# Fitting a minibinder to a TNase-like domain

How can a small protein grip a surface where oily side chains lie among charges of both signs? Burying nonpolar groups is favorable, but taking water away from a charge is costly unless a polar partner replaces it. This largely helical site on a TNase-like domain-containing protein from Pseudomonadaceae poses that problem to a 64-residue minibinder. Every structure and binding effect described here is computed, not measured.

Target sequence: MRRILSILLLSLSGAALAHEQCRVSAIDSGDRLTCRGDDGLSRSIHLRGIEAPDEPFAQRARETLQRLALGRTASLRAAQRQADGTLRAAVWVEPADCPGCGQTLDAGRALLSVGLARWRSADEQDAEEQGQYAFEEQEARARRIGLWRAP

Starting binder: SLEEGRQEAKNIRKDMFFNYVEYLKKKYPDASEEELKEKVKKERFFGKAAYILYWDIKKDELLQ

Predicted complex (target, then binder):
Amino acid sequence: MRRILSILLLSLSGAALAHEQCRVSAIDSGDRLTCRGDDGLSRSIHLRGIEAPDEPFAQRARETLQRLALGRTASLRAAQRQADGTLRAAVWVEPADCPGCGQTLDAGRALLSVGLARWRSADEQDAEEQGQYAFEEQEARARRIGLWRAP
Amino acid sequence: SLEEGRQEAKNIRKDMFFNYVEYLKKKYPDASEEELKEKVKKERFFGKAAYILYWDIKKDELLQ
């Protein structure tokens, strides 16, 4: 009993630091990817707070998410299981051009910043994430980047 | 041109930093500007990573 409790305490210390980690194995669309955990199980992820655009930008959005995330270890933040079994989460990765920087790039926020996603304000986000996502979309719109090039 | 696009990406990175600080001033009116600037500096997205992402997208548009 005491030895088992000691093991559980070590496990609890790990959990206090954890965002779920997984390796991105497929990009399914500009707002969805498949991510394989250390348990060997794959997870279908919908990026929280964003909606991929329709064509003509849908392929560009998918390709950009692929450049950011495919084959990388992602940190899933505040993952919430949906009724269909998909996890809705923010997906954080290490930037390819900054080895050693840590998982500091929020892929969904990055897509908003270049006009390759719309903010899904109905998604459940904390106030800080809501503010960040709204800001990025507003800036992309003001600069007429990506899907915002034409009125 | 590629040179103009690169300079634009650098200017946008700087503008995004200051624009976000101004947004945070509205949200946190009691915080000092120095506190808000430090908060934004810790967000790696507005630093080198933001410039590189923006430059990559802009470069692709110019080379199309």

Each step makes one or more changes to the parent sequence, the best design up to that point, and is judged against it. Residues belong to the binder unless identified as the target's.

## The early part of helix 2

Would dropping F45S from consideration mean missing a better binder? Yes, it is predicted to bind far better. F45 rests against target L105, R109, A110, S113 and E136, whereas serine finds no lasting partner. Neighboring F46 gains contact with target L105 and now lies against that same set of residues, so removing one of two adjacent rings may let the other settle more comfortably. F45S is carried forward into the parent sequence.

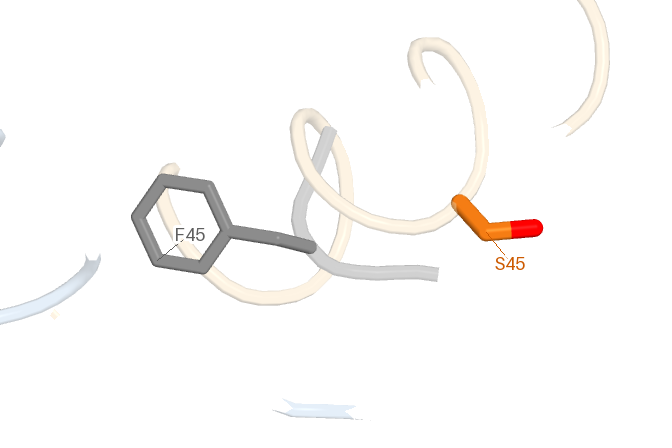
F45S, with the old binder laid onto the new pose, has its old side chain in gray and its new one in orange, while target residues, blue in these close-ups, are too distant to appear. Here and below, any dashes link polar atoms that lie close in one sampled model; the description keeps to bonds found in a majority of the models.

Does G47Y help or hurt binding? It hurts, according to the prediction. Glycine has no steady contact, while tyrosine leans on target E136 and hydrogen-bonds to it. Meanwhile R13 loses its salt bridge to that glutamate, and E43 no longer sits near its like charge. The new bond may not repay the cost of fitting a bulky ring here, and G47 stays.

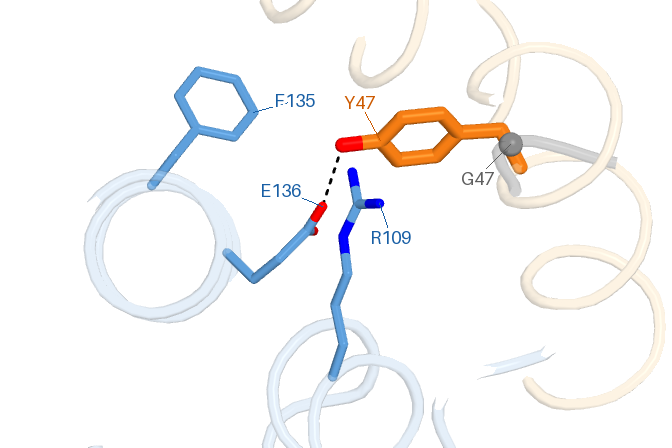
G47Y is shown with target R109, F135 and E136.

## The contact faces of both helices

Would the binder hold the target more firmly with I12E+Y20V? No, far less firmly in the model. I12 grazes target R143 and I145, and glutamate grazes only the arginine. Valine gives up the contacts of Y20 with target Q132 and F135. Although new contacts form elsewhere, N19 also lets go of target F135 and E139, and Y23 of target G131. Helix 1 seems to loosen, but neither change can be blamed alone, and neither is kept.

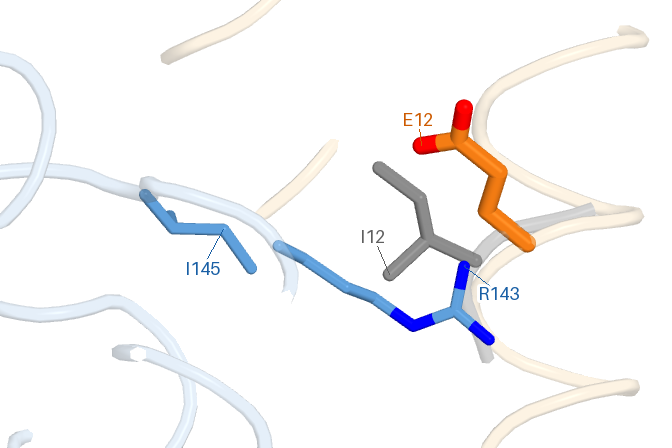
I12E is shown beside target R143 and I145.

Is F46S deleterious to binding? Yes, the predicted loss is large. F46 nestles among target L105, R109, A110, S113 and E136, where even the charged side chains offer carbon stems to a ring. With serine, the binder cannot be placed reliably, so its contacts are unknown. A small polar group probably leaves too much of this patch uncovered, and F46 remains.

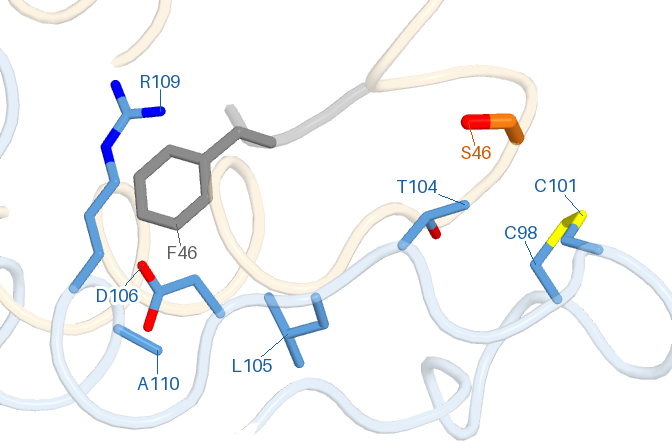
F46S is laid onto the parent's pose, with target residues including L105, R109 and A110.

Is Y20R+Y28L bad news for binding? Yes, computed binding suffers greatly. R20 keeps tyrosine's contact with target F135, loses target Q132 and forms a salt bridge to target E136. R13 loses its own bridge there, and M16 leaves target E139 and R143. In the binder's loop, leucine gives up the faint contact of Y28 with target E128. The new ion pair may merely replace an old one while packing is lost. Both changes are discarded.

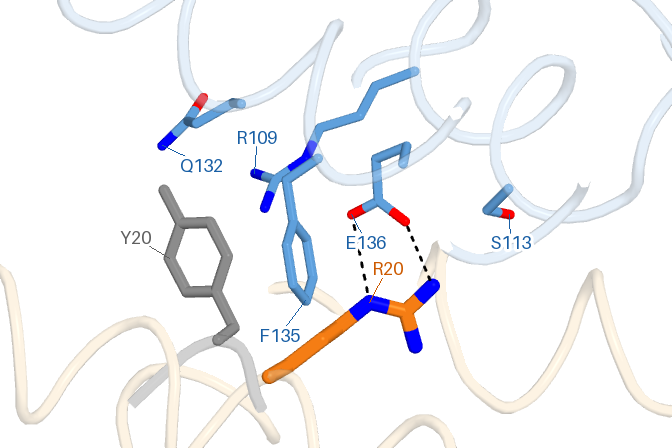
Y20R is shown among target R109, S113, Q132, F135 and E136.

Would passing over Y20A+D60N cost us a better binder? No, expected binding falls sharply. Alanine removes the ring that meets target Q132 and F135, and asparagine removes the charge that pairs with target R67. No dependable bound arrangement emerges. Either loss could matter, and this step cannot separate them, so the parent sequence keeps both residues.

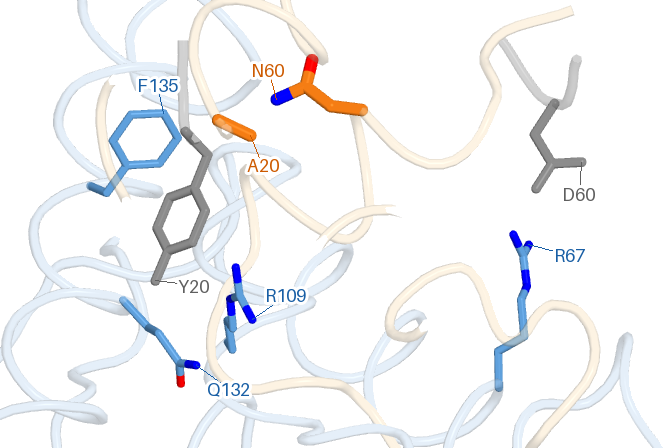
Y20A+D60N is laid onto the parent's pose near target R67, R109, Q132 and F135.

Does Y54L hurt or help? It hurts predicted binding badly. Leucine touches target V114 and I145 just as tyrosine does, so the local partners do not explain the result. Farther away, I57 gains target L116, while M16 loses target E139 and R143 and R13 loses its salt bridge. The smaller, branched side chain may seat the whole binder differently. Y54 is retained.

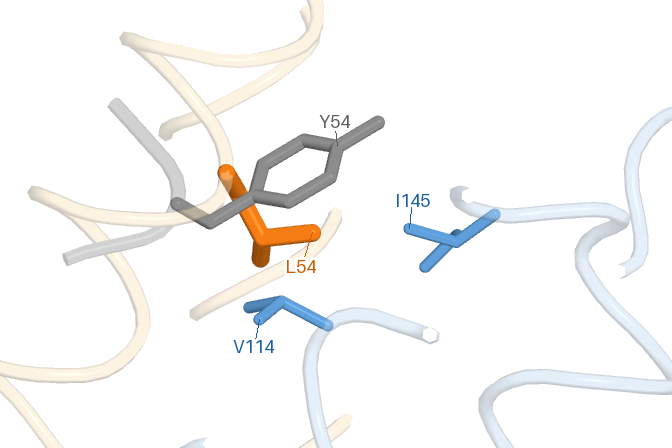
Y54L is shown against target V114 and I145.

Would F46Y give the binder a firmer hold? No, the modelled hold is much weaker. Tyrosine still meets target R109 and E136, but loses phenylalanine's contacts with target L105, A110 and S113. The only chemical addition is a hydroxyl, which needs both room and a hydrogen-bond partner. This patch apparently accommodates it poorly, and the parent sequence stands.

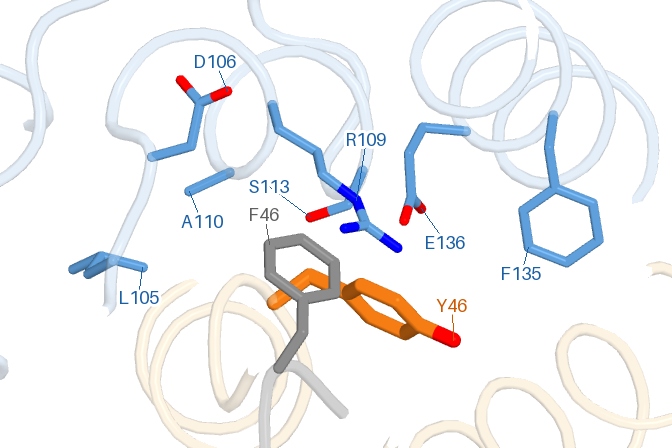
F46Y is shown with target residues including L105, R109, A110, S113 and E136.

Is D56Q detrimental to binding? Yes, strongly so in the prediction. Aspartate only brushes target R67, while the longer, neutral glutamine lies against it. Elsewhere, R13 loses target E136 and K27 loses its hydrogen bond to the backbone of target A127. The local contacts offer no clear reason for so large a drop, a reminder that closer contact need not mean a better design. D56 stays.

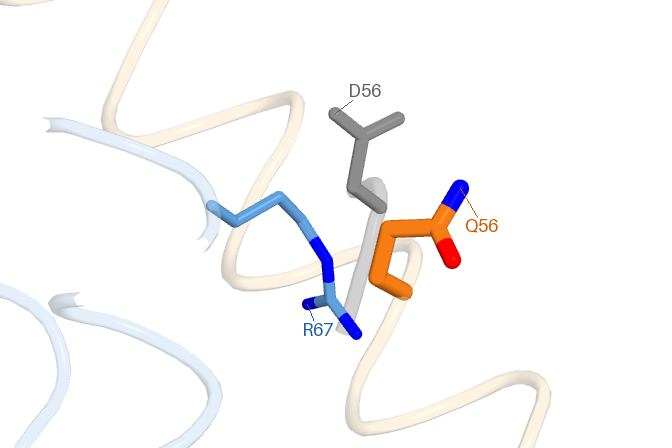
D56Q is shown next to target R67.

Does F46W+Y54F spell trouble for binding? Yes, predicted binding drops steeply. Of the partners of F46, tryptophan keeps only target R109 and E136. At position 54, phenylalanine keeps target I145 but loses target V114. The double ring may be too large for its patch, although the missing hydroxyl at 54 could also contribute. Neither change is adopted.

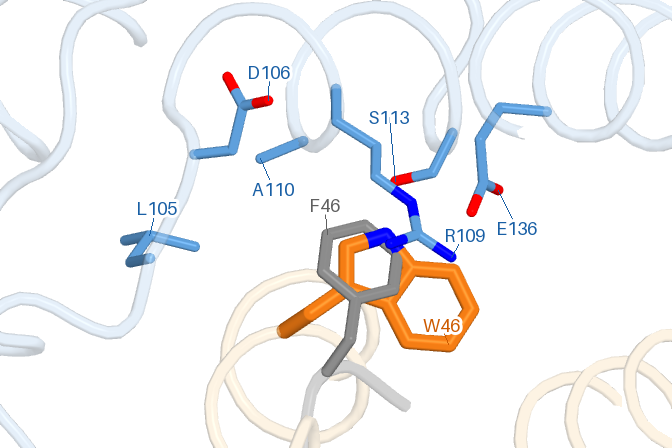
F46W is shown with target L105, D106, R109, A110, S113 and E136.

Would leaving out N19D+Y20E mean overlooking a better binder? No, its computed binding is far worse. In the parent sequence, both positions touch target F135, N19 hydrogen-bonds to target E139, and Y20 also reaches target Q132. The variant has no trustworthy placement. Two new negative charges near target E136 and E139 could be repelled, and a ring is lost as well. The pair is set aside.

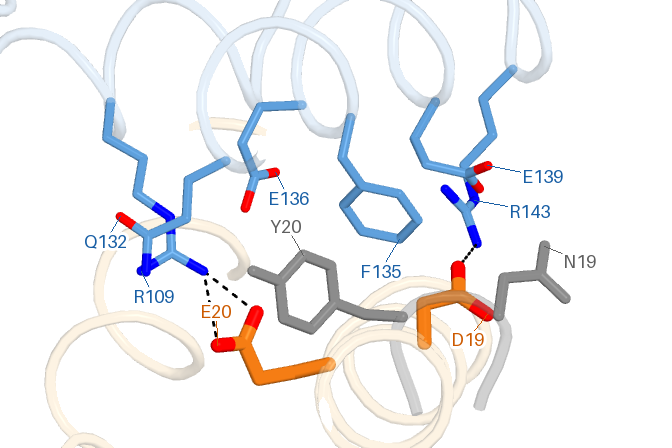
N19D+Y20E is shown with target R109, Q132, F135, E136, E139 and R143.

Does M16R+D56K help or hurt? Neither, as predicted binding is about the same. Methionine lies against target E139 and R143, whereas arginine meets target F135 and forms a salt bridge to target E136, close to the positive target R109. R13 loses its bridge, and K56 only skims target R67, as aspartate does. Gains and costs may cancel, though the separate effects are unknown. The parent sequence is unchanged.

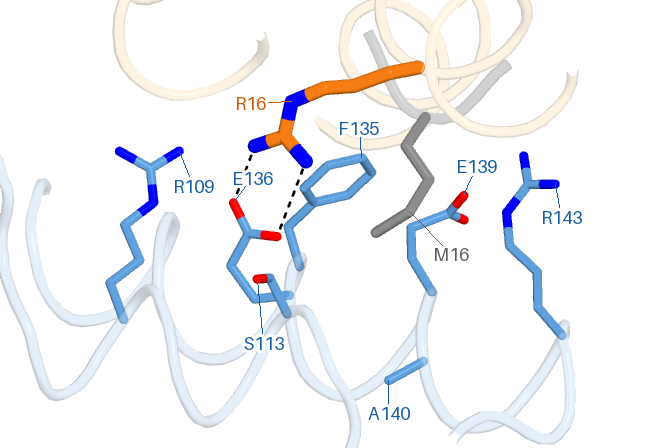
M16R is shown with target residues including R109, F135, E136, E139 and R143.

With D56S, would the binder grip more tightly? No, it is expected to grip far more loosely. Serine makes glancing contact with target R60 and R67, much as aspartate does with the latter. On the other helix, R13 loses target E136 and M16 loses target E139. The pose seems to shift, but the contacts at position 56 do not reveal why. Serine is not kept.

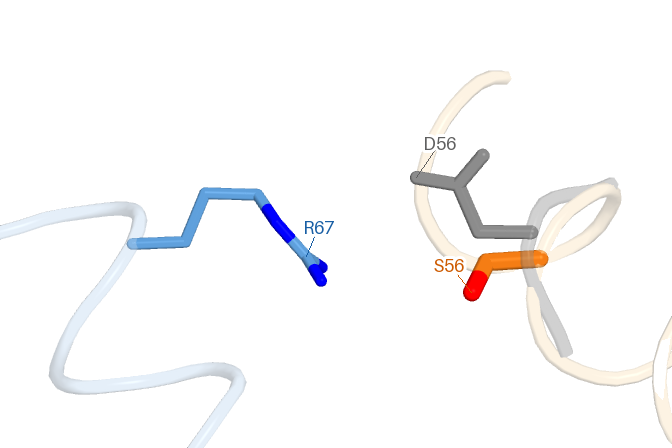
D56S is shown near target R67, with the old binder laid onto the new pose.

Is N19G harmful to binding? Yes, the computed penalty is large. Asparagine rests on target F135 and hydrogen-bonds to target E139. Glycine has no side chain for either job, and the binder's position becomes uncertain. Its flexible backbone also tends to destabilize helices, so lost contacts and a weaker helix 1 are both plausible causes. N19 remains.

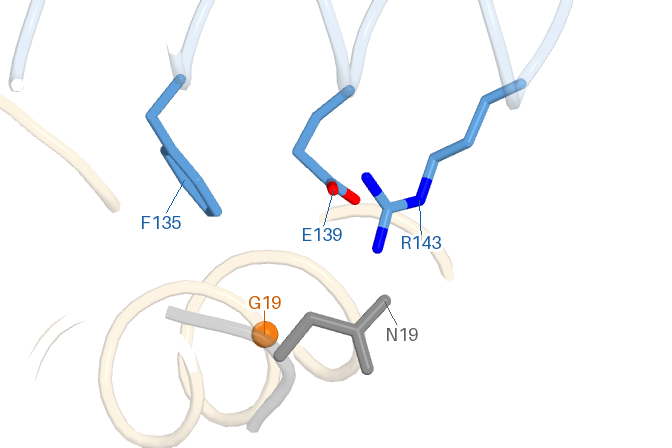
N19G is shown with target F135, E139 and R143.

Is Y20R on its own bad news? Yes, modelled binding suffers heavily. Arginine keeps target F135, loses target Q132 and pairs with target E136, but also approaches the like charge of target R109. R13 again loses its bridge. This change is therefore damaging even without Y28L, perhaps because a flexible, charged chain substitutes poorly for an aromatic face. It is discarded.

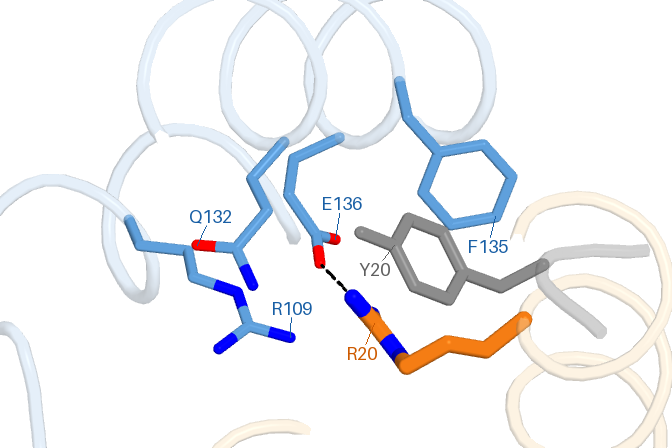
Y20R is shown with target R109, Q132, F135 and E136.

## Helix 1 and the target helix opposite

Would skipping Y23Q mean missing a better binder? No, predicted binding declines severely. Tyrosine spans target G131 and F135, while glutamine reaches only the latter, and N19 loses its own contact with that ring. Glycine leaves an open spot on a helix surface, which a broad aromatic side chain probably covers better than a slender amide. Y23 stays.

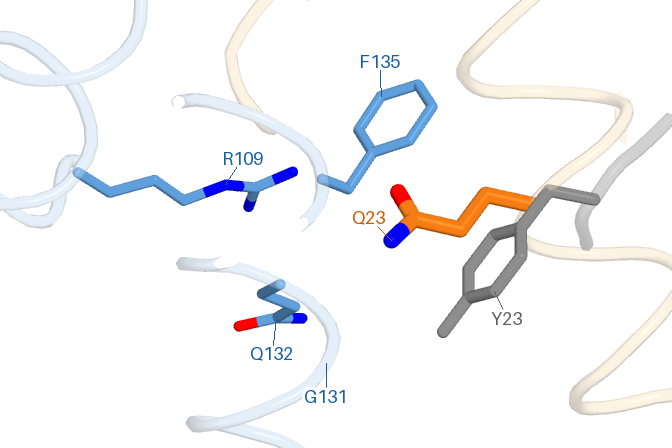
Y23Q is shown with target R109, G131, Q132 and F135, the old binder being laid onto the new pose.

Would M16R+Y20F make the binder hold on more firmly? Yes, more firmly in the prediction. R16 exchanges methionine's contacts with target E139 and R143 for packing against target F135 and a salt bridge to target E136, despite nearby target R109. R13 loses its bridge, so that pairing is evidently dispensable. F20 keeps a ring on target F135 while giving up target Q132.

Removing the hydroxyl may suit the incoming arginine, but neither change is tested alone, so the credit belongs to the pair. Both join F45S in the parent sequence.

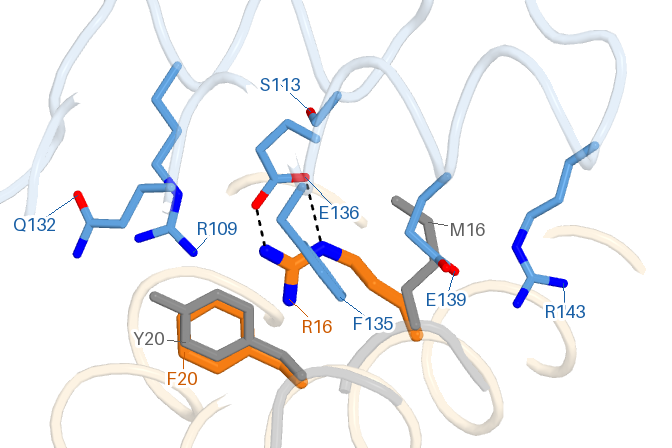
M16R+Y20F is shown with target residues including R109, Q132, F135 and E136.

Is R16M+N19D deleterious? Yes, it is predicted to bind far worse than the new parent sequence. Methionine returns to target E139 and R143, surrendering target F135 and the bridge to target E136. D19 retains asparagine's packing and gains a salt bridge to target R143, but trades the hydrogen bond to target E139 for a meeting of like charges. Either exchange could explain the decline, and neither is kept.

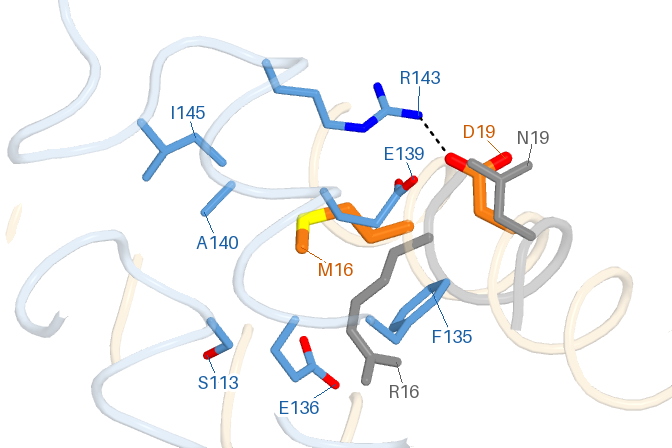
R16M+N19D is shown with target residues including F135, E136, E139 and R143.

Is D15W+R16Y bad news for binding? Yes, expected binding is much poorer. D15 forms a salt bridge with target R143, whereas tryptophan finds no stable partner. Y16 still touches target F135 but offers target E136 a hydrogen bond and packing in place of an ion pair, and Y54 loses target V114. Added aromatic bulk apparently cannot make up for the lost charge pairing, though the changes are not separated. Both are discarded.

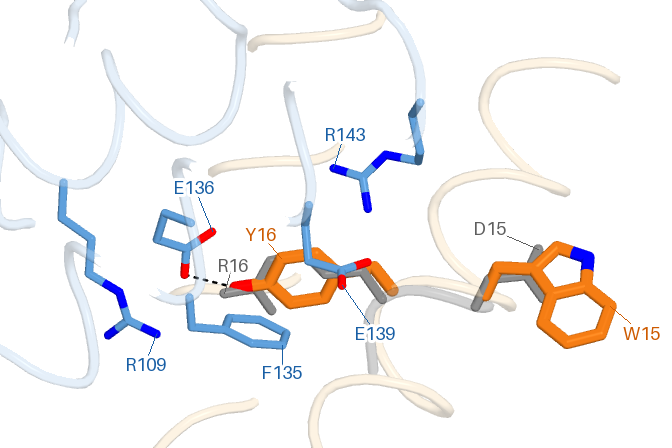
D15W+R16Y is shown with target R109, F135, E136, E139 and R143.

## The interface as a whole

The best design overall carries M16R+Y20F+F45S. It is predicted to bind far better than the starting binder, and its interface is modelled with confidence.

Final binder: SLEEGRQEAKNIRKDRFFNFVEYLKKKYPDASEEELKEKVKKERSFGKAAYILYWDIKKDELLQ

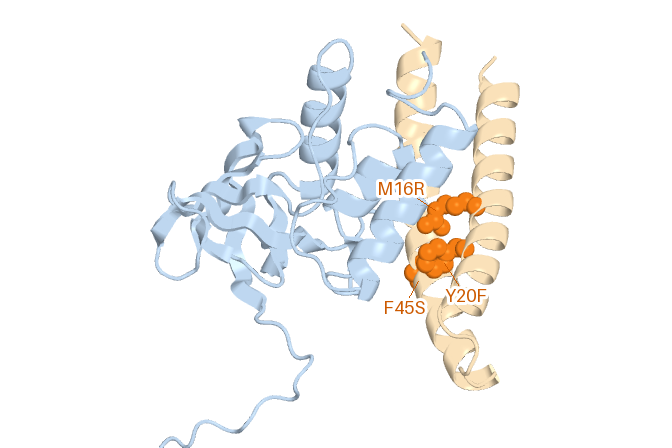
The whole final complex shows the target in pale blue and the binder in pale orange, with the side chains of M16R+Y20F+F45S as orange spheres.

On helix 2, the predictions favor phenylalanine at 46 against the patch around target L105 and A110, flanked by the small S45 and G47, and tyrosine at 54 against target V114 and I145. L53 and I57 extend this nonpolar face, though neither is varied. Around it, E43, K48 and D60 pair with target R109, D97 and R67 respectively, and E61 with target R60 and R149.

On helix 1, they favor aromatic rings at 20 and 23 around target F135, and a neutral amide at 19 that can hydrogen-bond to target E139. Arginine at 16, in company with F20, supplies a partner for target E136, while aspartate at 15 does the same for target R143.

The predictions argue against shrinking or enlarging F46, adding a bulky ring at 47, putting leucine at 54, removing the rings at 20 or 23, or placing glycine or an acid at 19. They also disfavor glutamine and serine at 56, for unclear reasons. Overall, they favor well-fitted rings bordered by matching charges, and they seldom reward a new polar contact that comes at the expense of existing packing.